# Shaping an antibody against a virion structural protein

The starting design is an antibody Fv whose heavy chain (HC) and light chain (LC) sit across a patch of strands and loops on a virion structural protein from an unclassified Caudoviricetes virus.

Target sequence: MAYEESLKSISIPTGADLSAAQYLFVRMTENGVVLSEAGGDCVGVVQNKPGQNAPANERVGIAATVTIGGVSKLRAGGVIAKGAKVSAMADGRGKAAAAGEAVQGIALIAATSADEIISVLLNPTATPIPAAP

Starting design: VH: EVQLQESGPSLVKPSQTLSLTCSVTGDSITNSFLSWIRKFPGNKLEYMGYILDGGPLHYHPSLKSRISITRDTSKNQYYLQLNSVTTEDTATYYCASHDGDVWGAGTTVTVSS VL: DIVLTQSPATLSVTPGDSVSLSCRASQSVRNYLHWYQQKSHESPRLLIKYATELLSGIPSRFSGSGSGTDFTLSINSVETEDFGMYFCQQSKTQPRTFGGGTKLEIK

Predicted complex (target, then binder):
């Protein structure tokens, strides 16, 4: 059974319709948070259903509650062993991290199939900002 | 075992709205992602968008002003609505599980006067 | 969008031949590359996920290789039931995209 213990959540404007993105990884863009890229750096995991009660055309630029530290619920994209390092998929689900992927956390509960909700201890790996060209 | 089947009109006039239904039978995928994909004449496949239990999560950027993907959980059905169609929307339309392991049979829609 | 270029467009072979189908991505998709088969009047069928993982029920004569930008689907000893279209599809970057396909046909 998945559980959560959020240490820190922040409110960030959405850059896309994230009303169905509860428990998915998001990344920061200049226009707000959007679903993650595969194996990329994430800001955290969406906790709410931003704009679910608004018309579809008014769901950008509104507040998403994003957990950036602690234990978060997360939708799995496949089998994840307990204790495995977790990376993001392009649809925001988590998977067992492969070589070269940014580690977003550690699974505290195993996922036995896609779309199970698990608990992840969030420990996003920050990628250093490269020197300007 | 999950089965998907598309249904809807085979002919739609330009400027009208195309409405298709994906019916799910057997085991449920209601807490999984569902995708709509279309295949144009000439074998070009296009991923139109996908929906999770709480609503749509992504639409193809070229379609996002005129596409709507929704579901009715009580009927185990998913819906595709494409507004303001043109002859370029003529295609075979599929619903599929997001991870691609289950596909519907497809329904061919012609947009013509 | 990530463009996937499949070559050749058509591949004519005799049953028993071994073949390789190419998929090249416009930028790295790492291993987020999947292969589908589509026979006439059928729906696409997923053969290989994540470049190399053969799905259950798919004959072992199919195999996938590659990472990054260059990917290959190999069929060892083509059988008559293998003729049809083959598509690669990437899931690294939204929107998900498909290649233009390779038609495998009897010589």
């Amino acid at each position: 059974m998945a559980y959560e213990e959020s240490l820190k959540s922040i409110s960030i404007p959405t850059g896309a319709d994230l009303s169905a993105a509860q428990y998915l990884f998001v990344r920061m863009t200049e226009n707000g948070v959007v679903l993650s890229e595969a194996g990329g750096d994430c800001v955290g995991v969406v906790q709410n259903k931003p704009g679910q009660n608004a018309p579809a055309n008014e769901r950008v630029g509104i507040a998403a509650t994003v957990t950036i530290g602690g234990v978060s619920k997360l939708r799995a994209g496949g089998v994840i062993a307990k204790g495995a390092k977790v990376s993001a998929m392009a649809d925001g689900r988590g998977k067992a991290a492969a070589a070269g992927e940014a580690v977003q956390g550690i699974a505290l509960i195993a996922a036995t199939s896609a779309d199970e909700i698990i608990s992840v201890l969030l420990n996003p790996t920050a990628t250093p900002i490269p020197a300007a060209p | 075992e999950v089965q998907l089947q598309e249904s809807g009109p085979s002919l739609v006039k330009p400027s009208q709205t195309l409405s298709l239904t994906c019916s799910v039978t057997g085991d449920s995928i209601t807490n999984s992602f569902l995708s709509w994909i279309r295949k144009f004449p000439g074998n070009k496949l296009e991923y139109m968008g996908y929906i999770l239990d709480g609503g749509p999560l992504h639409y193809h950027p070229s379609l996002k002003s005129r596409i709507s993907i929704t579901r009715d959980t009580s009927k185990n059905q998913y819906y595709l609505q494409l507004n303001s169609v043109t002859t370029e929307d003529t295609a075979t339309y599929y619903c599929a599980s997001h991870d691609g392991d289950v596909w519907g049979a497809g329904t061919t829609v012609t947009v013509s006067s | 969008d990530i463009v996937l270029t499949q070559s050749p467009a058509t591949l004519s072979v005799t049953p028993g031949d071994s073949v390789s189908l190419s998929c090249r991505a416009s930028q790295s998709v790492r291993n987020y590359l999947h292969w589908y088969q589509q026979k006439s009047h059928e729906s696409p069928r997923l053969l290989i996920k994540y470049a190399t993982e053969l799905l259950s029920g798919i004959p072992s004569r199919f195999s996938g290789s590659g990472s990054g930008t260059d990917f290959t689907l190999s069929i060892n000893s083509v059988e008559t039931e293998d003729f049809g279209m083959y598509f690669c599809q990437q899931s690294k970057t939204q929107p998900r995209t498909f290649g233009g396909g390779t038609k495998l046909e009897i010589k």

Numbering is sequential along each chain, and residues without an HC or LC label belong to the target. The HC lies against Ala20, Ala21 and the charged Arg75, Asp91, Arg93 and Asp115, while the LC reaches Ala38, Asp91 and Glu101. All structures are computer models, and the binding effects are predicted from them rather than measured. Each candidate is built on, and compared with, the best design so far.

## The charged centre and its edges

Q: HC Asp99 forms a salt bridge with Arg93 but sits near the like-charged Asp91, and LC Tyr50 grazes Met89. What follows from HC Asp99 to Gln with LC Tyr50 to Phe?

A: The candidate ranks far lower, with no reliable placement on the target. Losing the salt bridge may cost more than easing the repulsion gains, though the missing tyrosine hydroxyl could also matter.

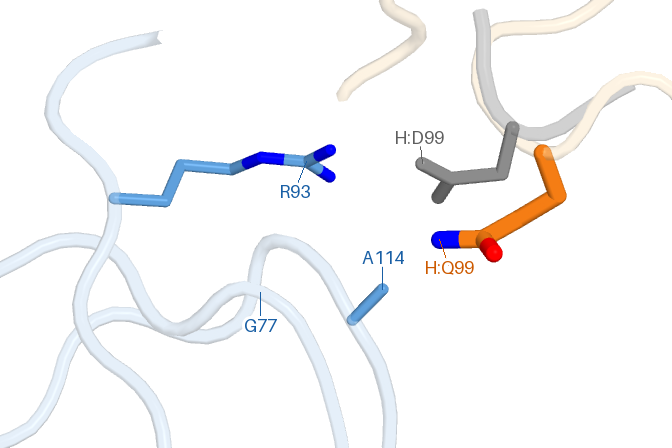
HC Asp99 to Gln on the earlier pose, with the old side chain gray, the new one orange, and target Gly77, Arg93 and Ala114 blue. These views use one predicted model apiece and draw its polar contacts as dashes; the discussion ignores those that don't recur across predictions.

Q: LC Arg30 hydrogen-bonds to the backbone of Ala38. What does LC Arg30 to Lys do?

A: It is predicted to impair binding severely, leaving the pose uncertain. Lysine keeps the charge and can donate a similar bond, so the contacts do not explain this.

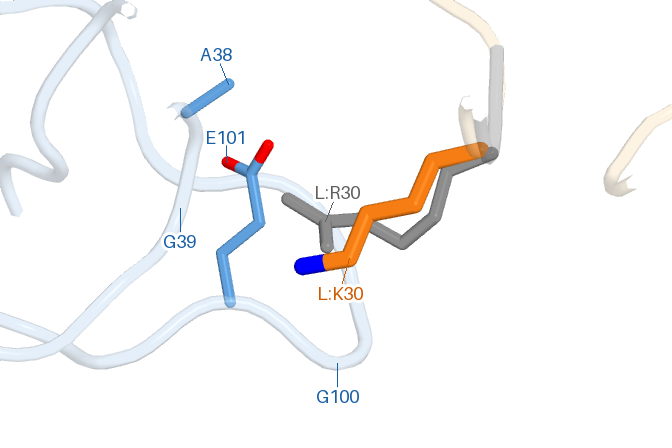
LC Arg30 to Lys, overlaid near Ala38, Gly39 and Glu101.

Q: HC Tyr50 rests against Asp91, and LC Ser91 brushes Ala90. How about HC Tyr50 to His with LC Ser91 to Val?

A: This pair is predicted to bind far more weakly, and no dependable pose emerges. Histidine may cover Asp91 less well, or the branched valine may crowd Ala90.

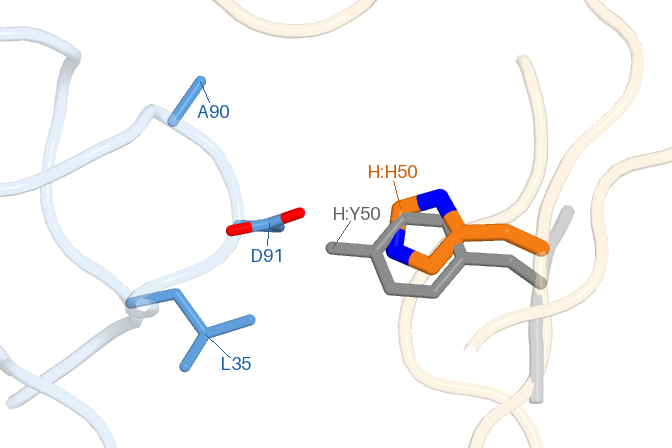
HC Tyr50 to His beside Leu35, Ala90 and Asp91.

Q: HC Ser32 hydrogen-bonds to Asp115, while HC Asp101 has no lasting target contact. What comes of HC Ser32 to Ile with HC Asp101 to Tyr?

A: Predicted binding diminishes sharply, and the model cannot settle on a pose. Isoleucine lacks the bonding hydroxyl, but the tyrosine might also disturb the third HC binding loop.

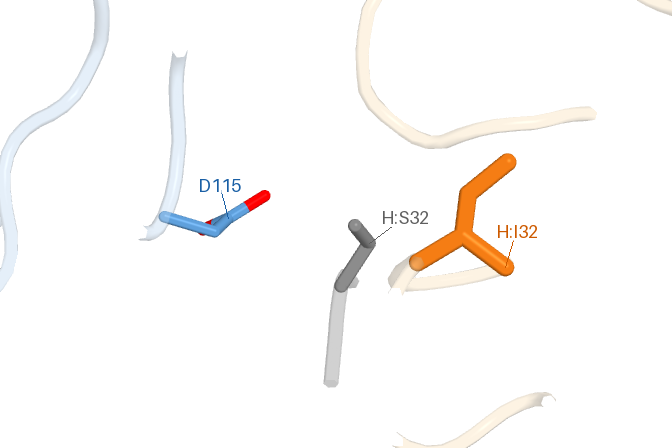
HC Ser32 to Ile, overlaid near Asp115.

Q: Back at the Ala38 backbone bond and the faint Met89 contact, how does LC Arg30 to Gln with LC Tyr50 to Leu fare?

A: It ranks far lower and has no trustworthy pose. A positive charge and an aromatic ring disappear together, and either loss could be responsible.

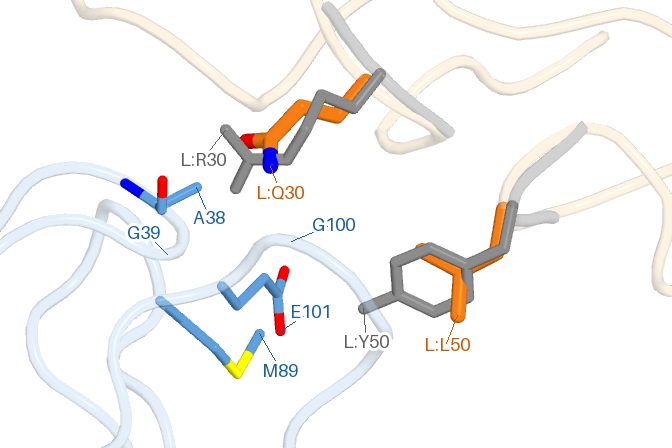
LC Arg30 to Gln and LC Tyr50 to Leu, overlaid near Ala38, Met89 and Glu101.

Q: HC Ser32 bonds to Asp115, and HC Phe33 lies against Asp91 and Arg93. What happens with HC Ser32 to Asn and HC Phe33 to Leu?

A: The substitutions are predicted to impair binding greatly, with the placement unresolved. Leucine may be a poor stand-in for the flat ring, or asparagine may be too long for serine's place.

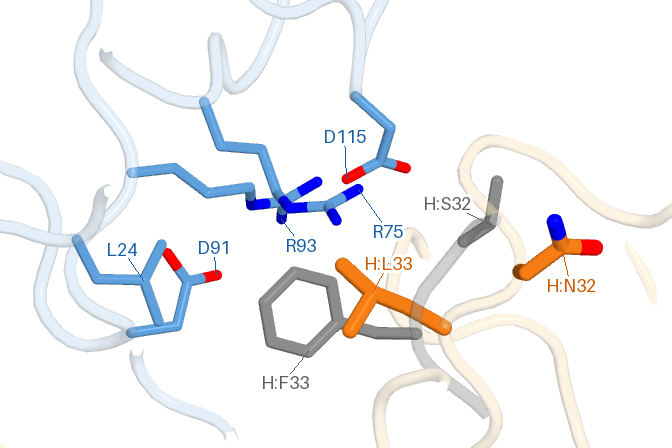
HC Ser32 to Asn and HC Phe33 to Leu, overlaid near Asp91, Arg93 and Asp115.

Q: HC Gly54 only skims Ala20. What if HC Gly54 to Ile accompanies HC Phe33 to Glu, replacing the ring over Asp91 and Arg93?

A: Much weaker binding is predicted, without a clear pose. Glutamate could repel Asp91, while isoleucine could strain a turn that suits glycine.

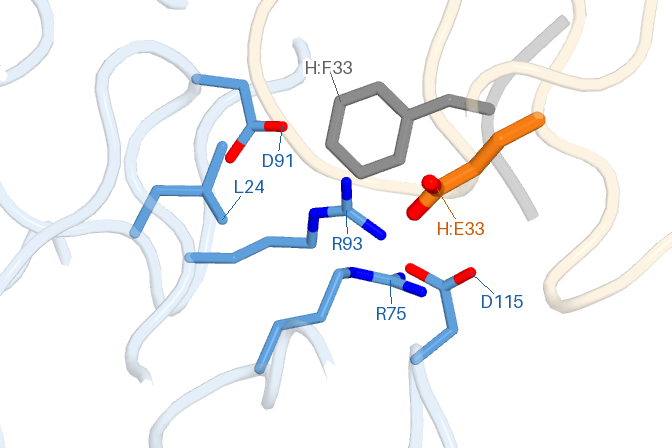
HC Phe33 to Glu, overlaid near Arg75, Asp91 and Arg93.

## The Ala38 loop and the Arg75 flank

Q: LC Lys92 leans on Ala38, whose backbone bonds to LC Arg30. What does LC Arg30 to Lys do together with LC Lys92 to Ala?

A: The candidate ranks higher, and both substitutions carry forward. LC Lys30 keeps the backbone bond, and LC Ala92 lightly meets Ala38 and Ala90. Since the lysine substitution alone ranks far lower, the alanine makes the difference in this setting, perhaps by relieving crowding or repulsion between neighbouring positive side chains.

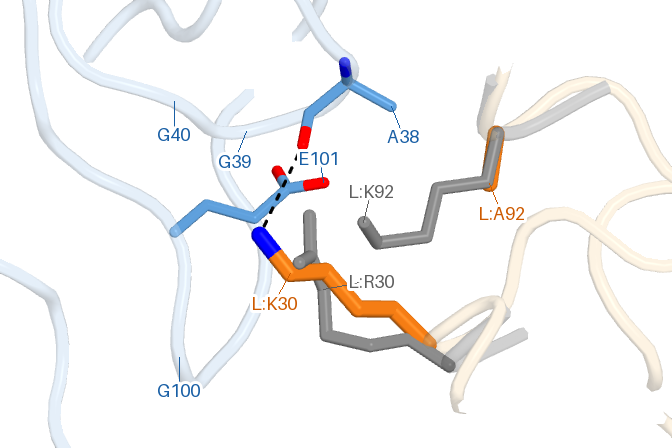
LC Arg30 to Lys and LC Lys92 to Ala beside Ala38, Gly39 and Glu101.

Q: HC Leu57 now covers Ala20, Ala21 and Leu24. LC Tyr32 lies against Ala38, Lys95 and Glu101, hydrogen-bonding to the last. What about HC Leu57 to Tyr with LC Tyr32 to Asn?

A: Together they are predicted to diminish binding steeply, and the pose becomes unreliable. Asparagine probably cannot span the ring's contacts, and tyrosine may overfill the small nonpolar patch.

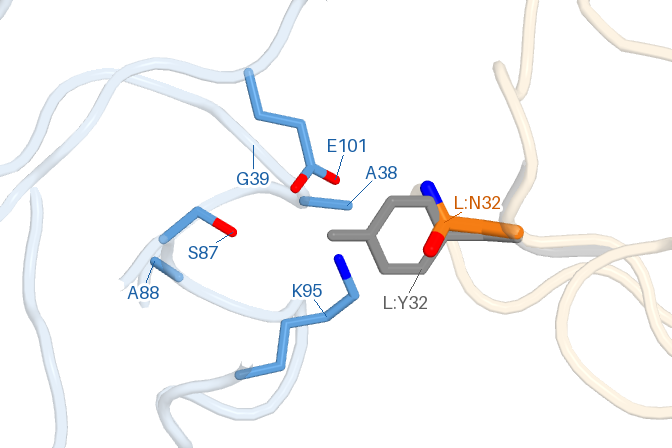
LC Tyr32 to Asn, overlaid near Ala38, Lys95 and Glu101.

Q: HC Leu52 presses against Arg75, and LC Gln94 just reaches Ala90 and Asp91. Where does HC Leu52 to Glu with LC Gln94 to Arg rank?

A: It ranks far lower, with no convincing placement. Both new charges look complementary to the target, but burying them may cost more than any salt bridge returns.

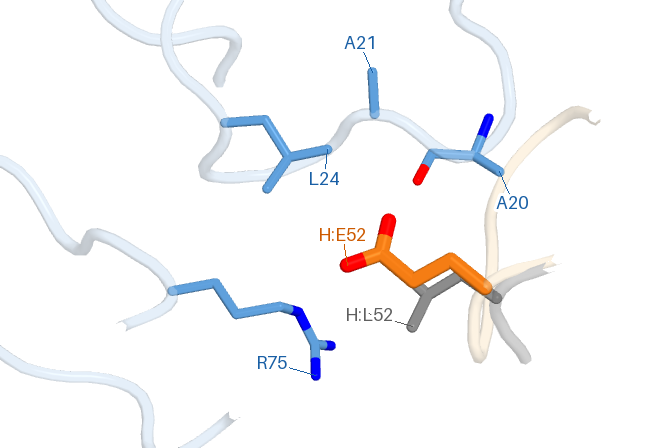
HC Leu52 to Glu, overlaid near Ala20, Leu24 and Arg75.

Q: HC Asn31 bonds through its backbone to Arg75, and LC Tyr50 still grazes Met89. What results from HC Asn31 to Ser with LC Tyr50 to Leu?

A: The candidate is predicted to bind far more weakly and lacks a settled pose. Serine could keep a backbone bond, so suspicion falls on the lost ring, although neither substitution is tested alone.

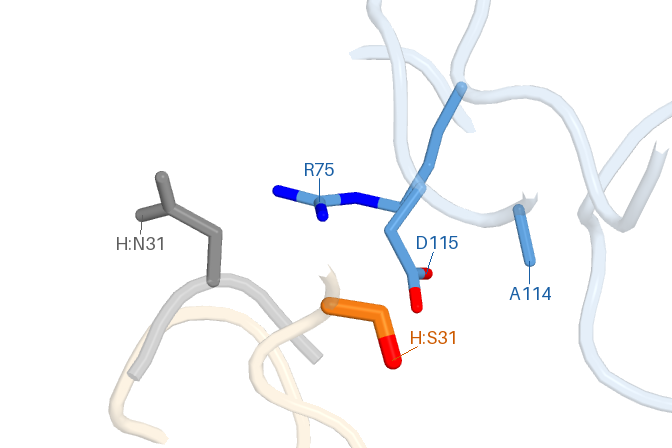
HC Asn31 to Ser, overlaid near Arg75, Ala114 and Asp115.

Q: HC Phe33 covers Asp91 and Arg93, and HC Leu52 meets Arg75. How does HC Phe33 to Met with HC Leu52 to Val fare?

A: Predicted binding is badly impaired, and the pose is in doubt. Both replacements remain nonpolar, suggesting that shape and reach matter at one or both sites.

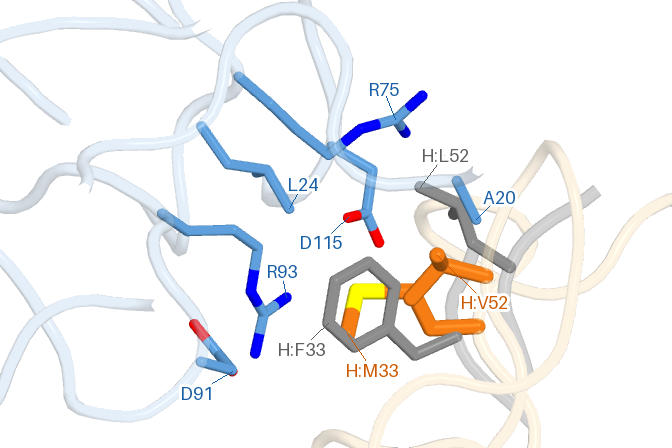
HC Phe33 to Met and HC Leu52 to Val, overlaid near Arg75, Asp91 and Arg93.

## Around Met89, Ala90 and Asp91

Q: LC Arg96 forms a salt bridge with Asp91 but lies near the positive Arg93, while LC Tyr50 hardly reaches Met89. What follows from LC Tyr50 to Trp with LC Arg96 to Tyr?

A: The pair is predicted to boost binding and joins the best design so far. LC Trp50 rests against Lys95, and LC Tyr96 brushes Ala90 and Asp91. The broader ring, reduced repulsion from Arg93, or both may outweigh the lost salt bridge.

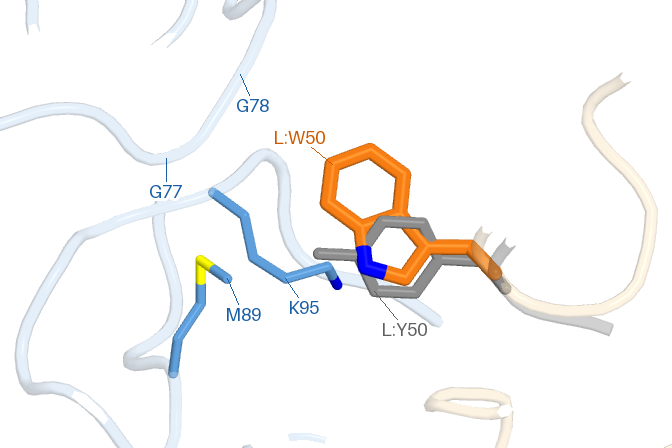
LC Tyr50 to Trp beside Gly77, Gly78, Met89 and Lys95.

Q: LC Gln94 makes only glancing contact with Ala90 and Asp91. What does LC Gln94 to Asn do?

A: It is predicted to improve binding and is kept. LC Asn94 hydrogen-bonds to the backbone of Ala90, probably because the shorter side chain positions its amide better. Elsewhere, HC Leu57 picks up packing against Leu24, and LC Ala92 gains a backbone-to-backbone bond with Ala38.

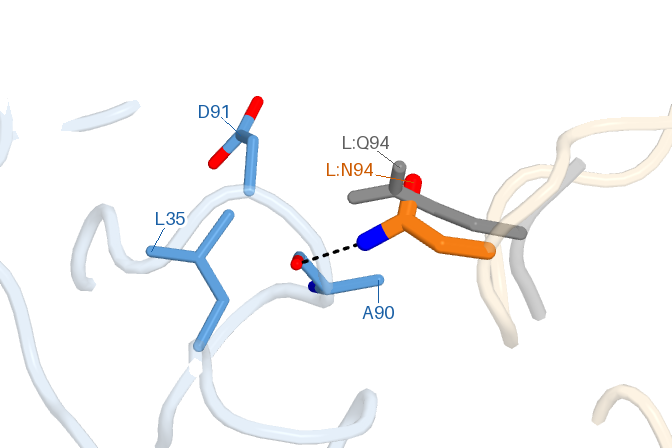
LC Gln94 to Asn beside Leu35, Ala90 and Asp91.

Q: HC Tyr50 sits against Asp91, and LC Thr93 skims Ala90. What comes of HC Tyr50 to His with LC Thr93 to Leu?

A: This candidate ranks far lower. Neither new residue holds a steady contact. LC Tyr32 gains a bond to the Gly39 backbone, but HC Leu57 leaves Leu24, and the bonds from HC Asn31 to the Asp115 backbone and LC Asn94 to the Ala90 backbone vanish. The interface seems to shift. Both candidates with HC His50 rank far lower, which implicates it without isolating it.

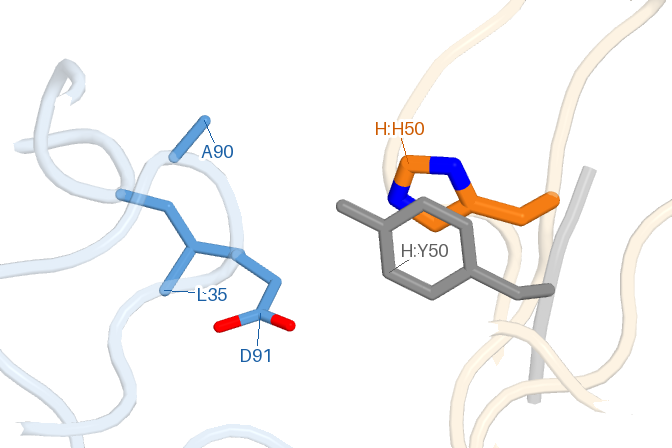
HC Tyr50 to His with Leu35, Ala90 and Asp91.

Q: HC Phe33 now spans Arg75, Asp91 and Arg93. LC Tyr32 touches Ala38, Met89, Lys95 and Glu101, hydrogen-bonding to the last two. What about HC Phe33 to Arg with LC Tyr32 to Lys?

A: Far weaker binding is predicted, with no reliable pose. Each flexible, positive side chain would meet like charges as well as opposite ones, and probably cannot replace a ring's packing.

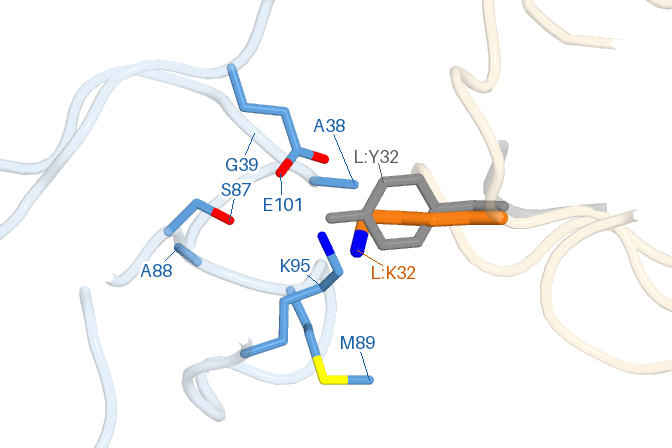
LC Tyr32 to Lys, overlaid near Ala38, Met89, Lys95 and Glu101.

Q: HC Asn31 hydrogen-bonds to Arg75 and the Asp115 backbone, while LC Ser91 grazes Ala38 and Ala90. How does HC Asn31 to Lys with LC Ser91 to Tyr fare?

A: It is predicted to bind more tightly, and both substitutions stay. HC Lys31 has no persistent target contact, LC Tyr91 only brushes Ala90, and LC Trp50 gains packing against Met89. The tyrosine may help seat the tryptophan, but the direct contacts do not explain the gain.

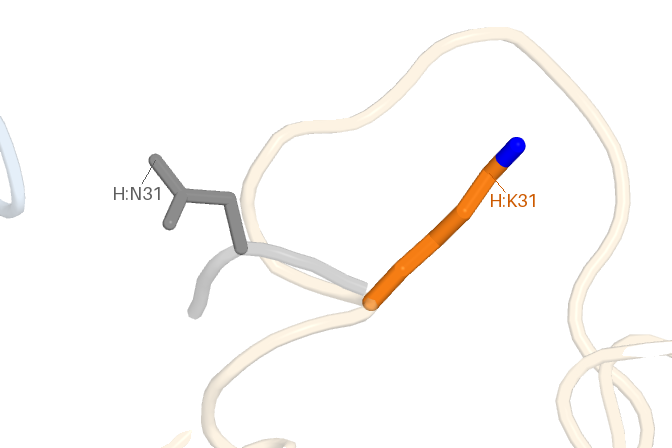
HC Asn31 to Lys, with the old binder laid onto the new pose and no target residue close enough to draw.

## The whole interface

That candidate is the best overall, ranking far higher than the start with a confidently predicted interface. It carries HC Asn31 to Lys, LC Arg30 to Lys, LC Tyr50 to Trp, LC Ser91 to Tyr, LC Lys92 to Ala, LC Gln94 to Asn and LC Arg96 to Tyr.

Final design: VH: EVQLQESGPSLVKPSQTLSLTCSVTGDSITKSFLSWIRKFPGNKLEYMGYILDGGPLHYHPSLKSRISITRDTSKNQYYLQLNSVTTEDTATYYCASHDGDVWGAGTTVTVSS VL: DIVLTQSPATLSVTPGDSVSLSCRASQSVKNYLHWYQQKSHESPRLLIKWATELLSGIPSRFSGSGSGTDFTLSINSVETEDFGMYFCQQYATNPYTFGGGTKLEIK

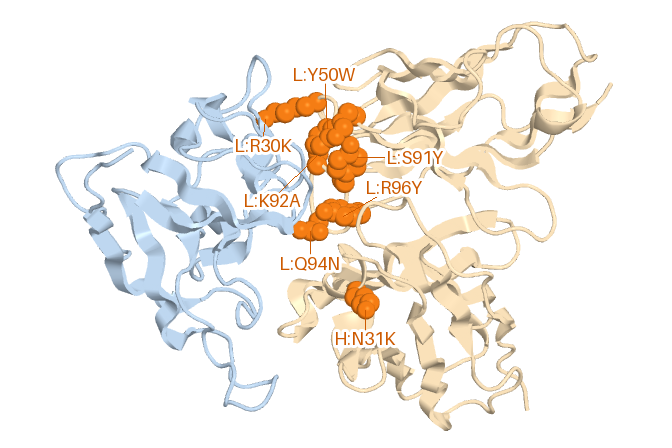
The final complex, with the target pale blue, the binder pale orange and the substituted side chains as orange spheres.

The predictions favor covering this target's charged centre with rings: HC Phe33 over Asp91 and Arg93, and HC Tyr50 against Asp91. Beside them, HC His98 hydrogen-bonds to Asp91 and HC Asp99 pairs with Arg93. Leucine suits the flank, with HC Leu52 against Arg75 and HC Leu57 on Ala20, Ala21, Leu24 and Leu35.

On the other chain, they favor the aromatic LC Tyr32 and LC Trp50 around Met89 and Lys95, plus hydrogen bonds to the target's backbone. LC Lys30 and the small LC Ala92 hold Ala38, and the short amide of LC Asn94 holds Ala90.

Most substitutions come in pairs, so individual blame is tentative. Still, the predictions argue against shrinking the contacting rings, putting charges in place of HC Phe33, HC Leu52 or LC Tyr32, and combining LC Lys30 with LC Lys92.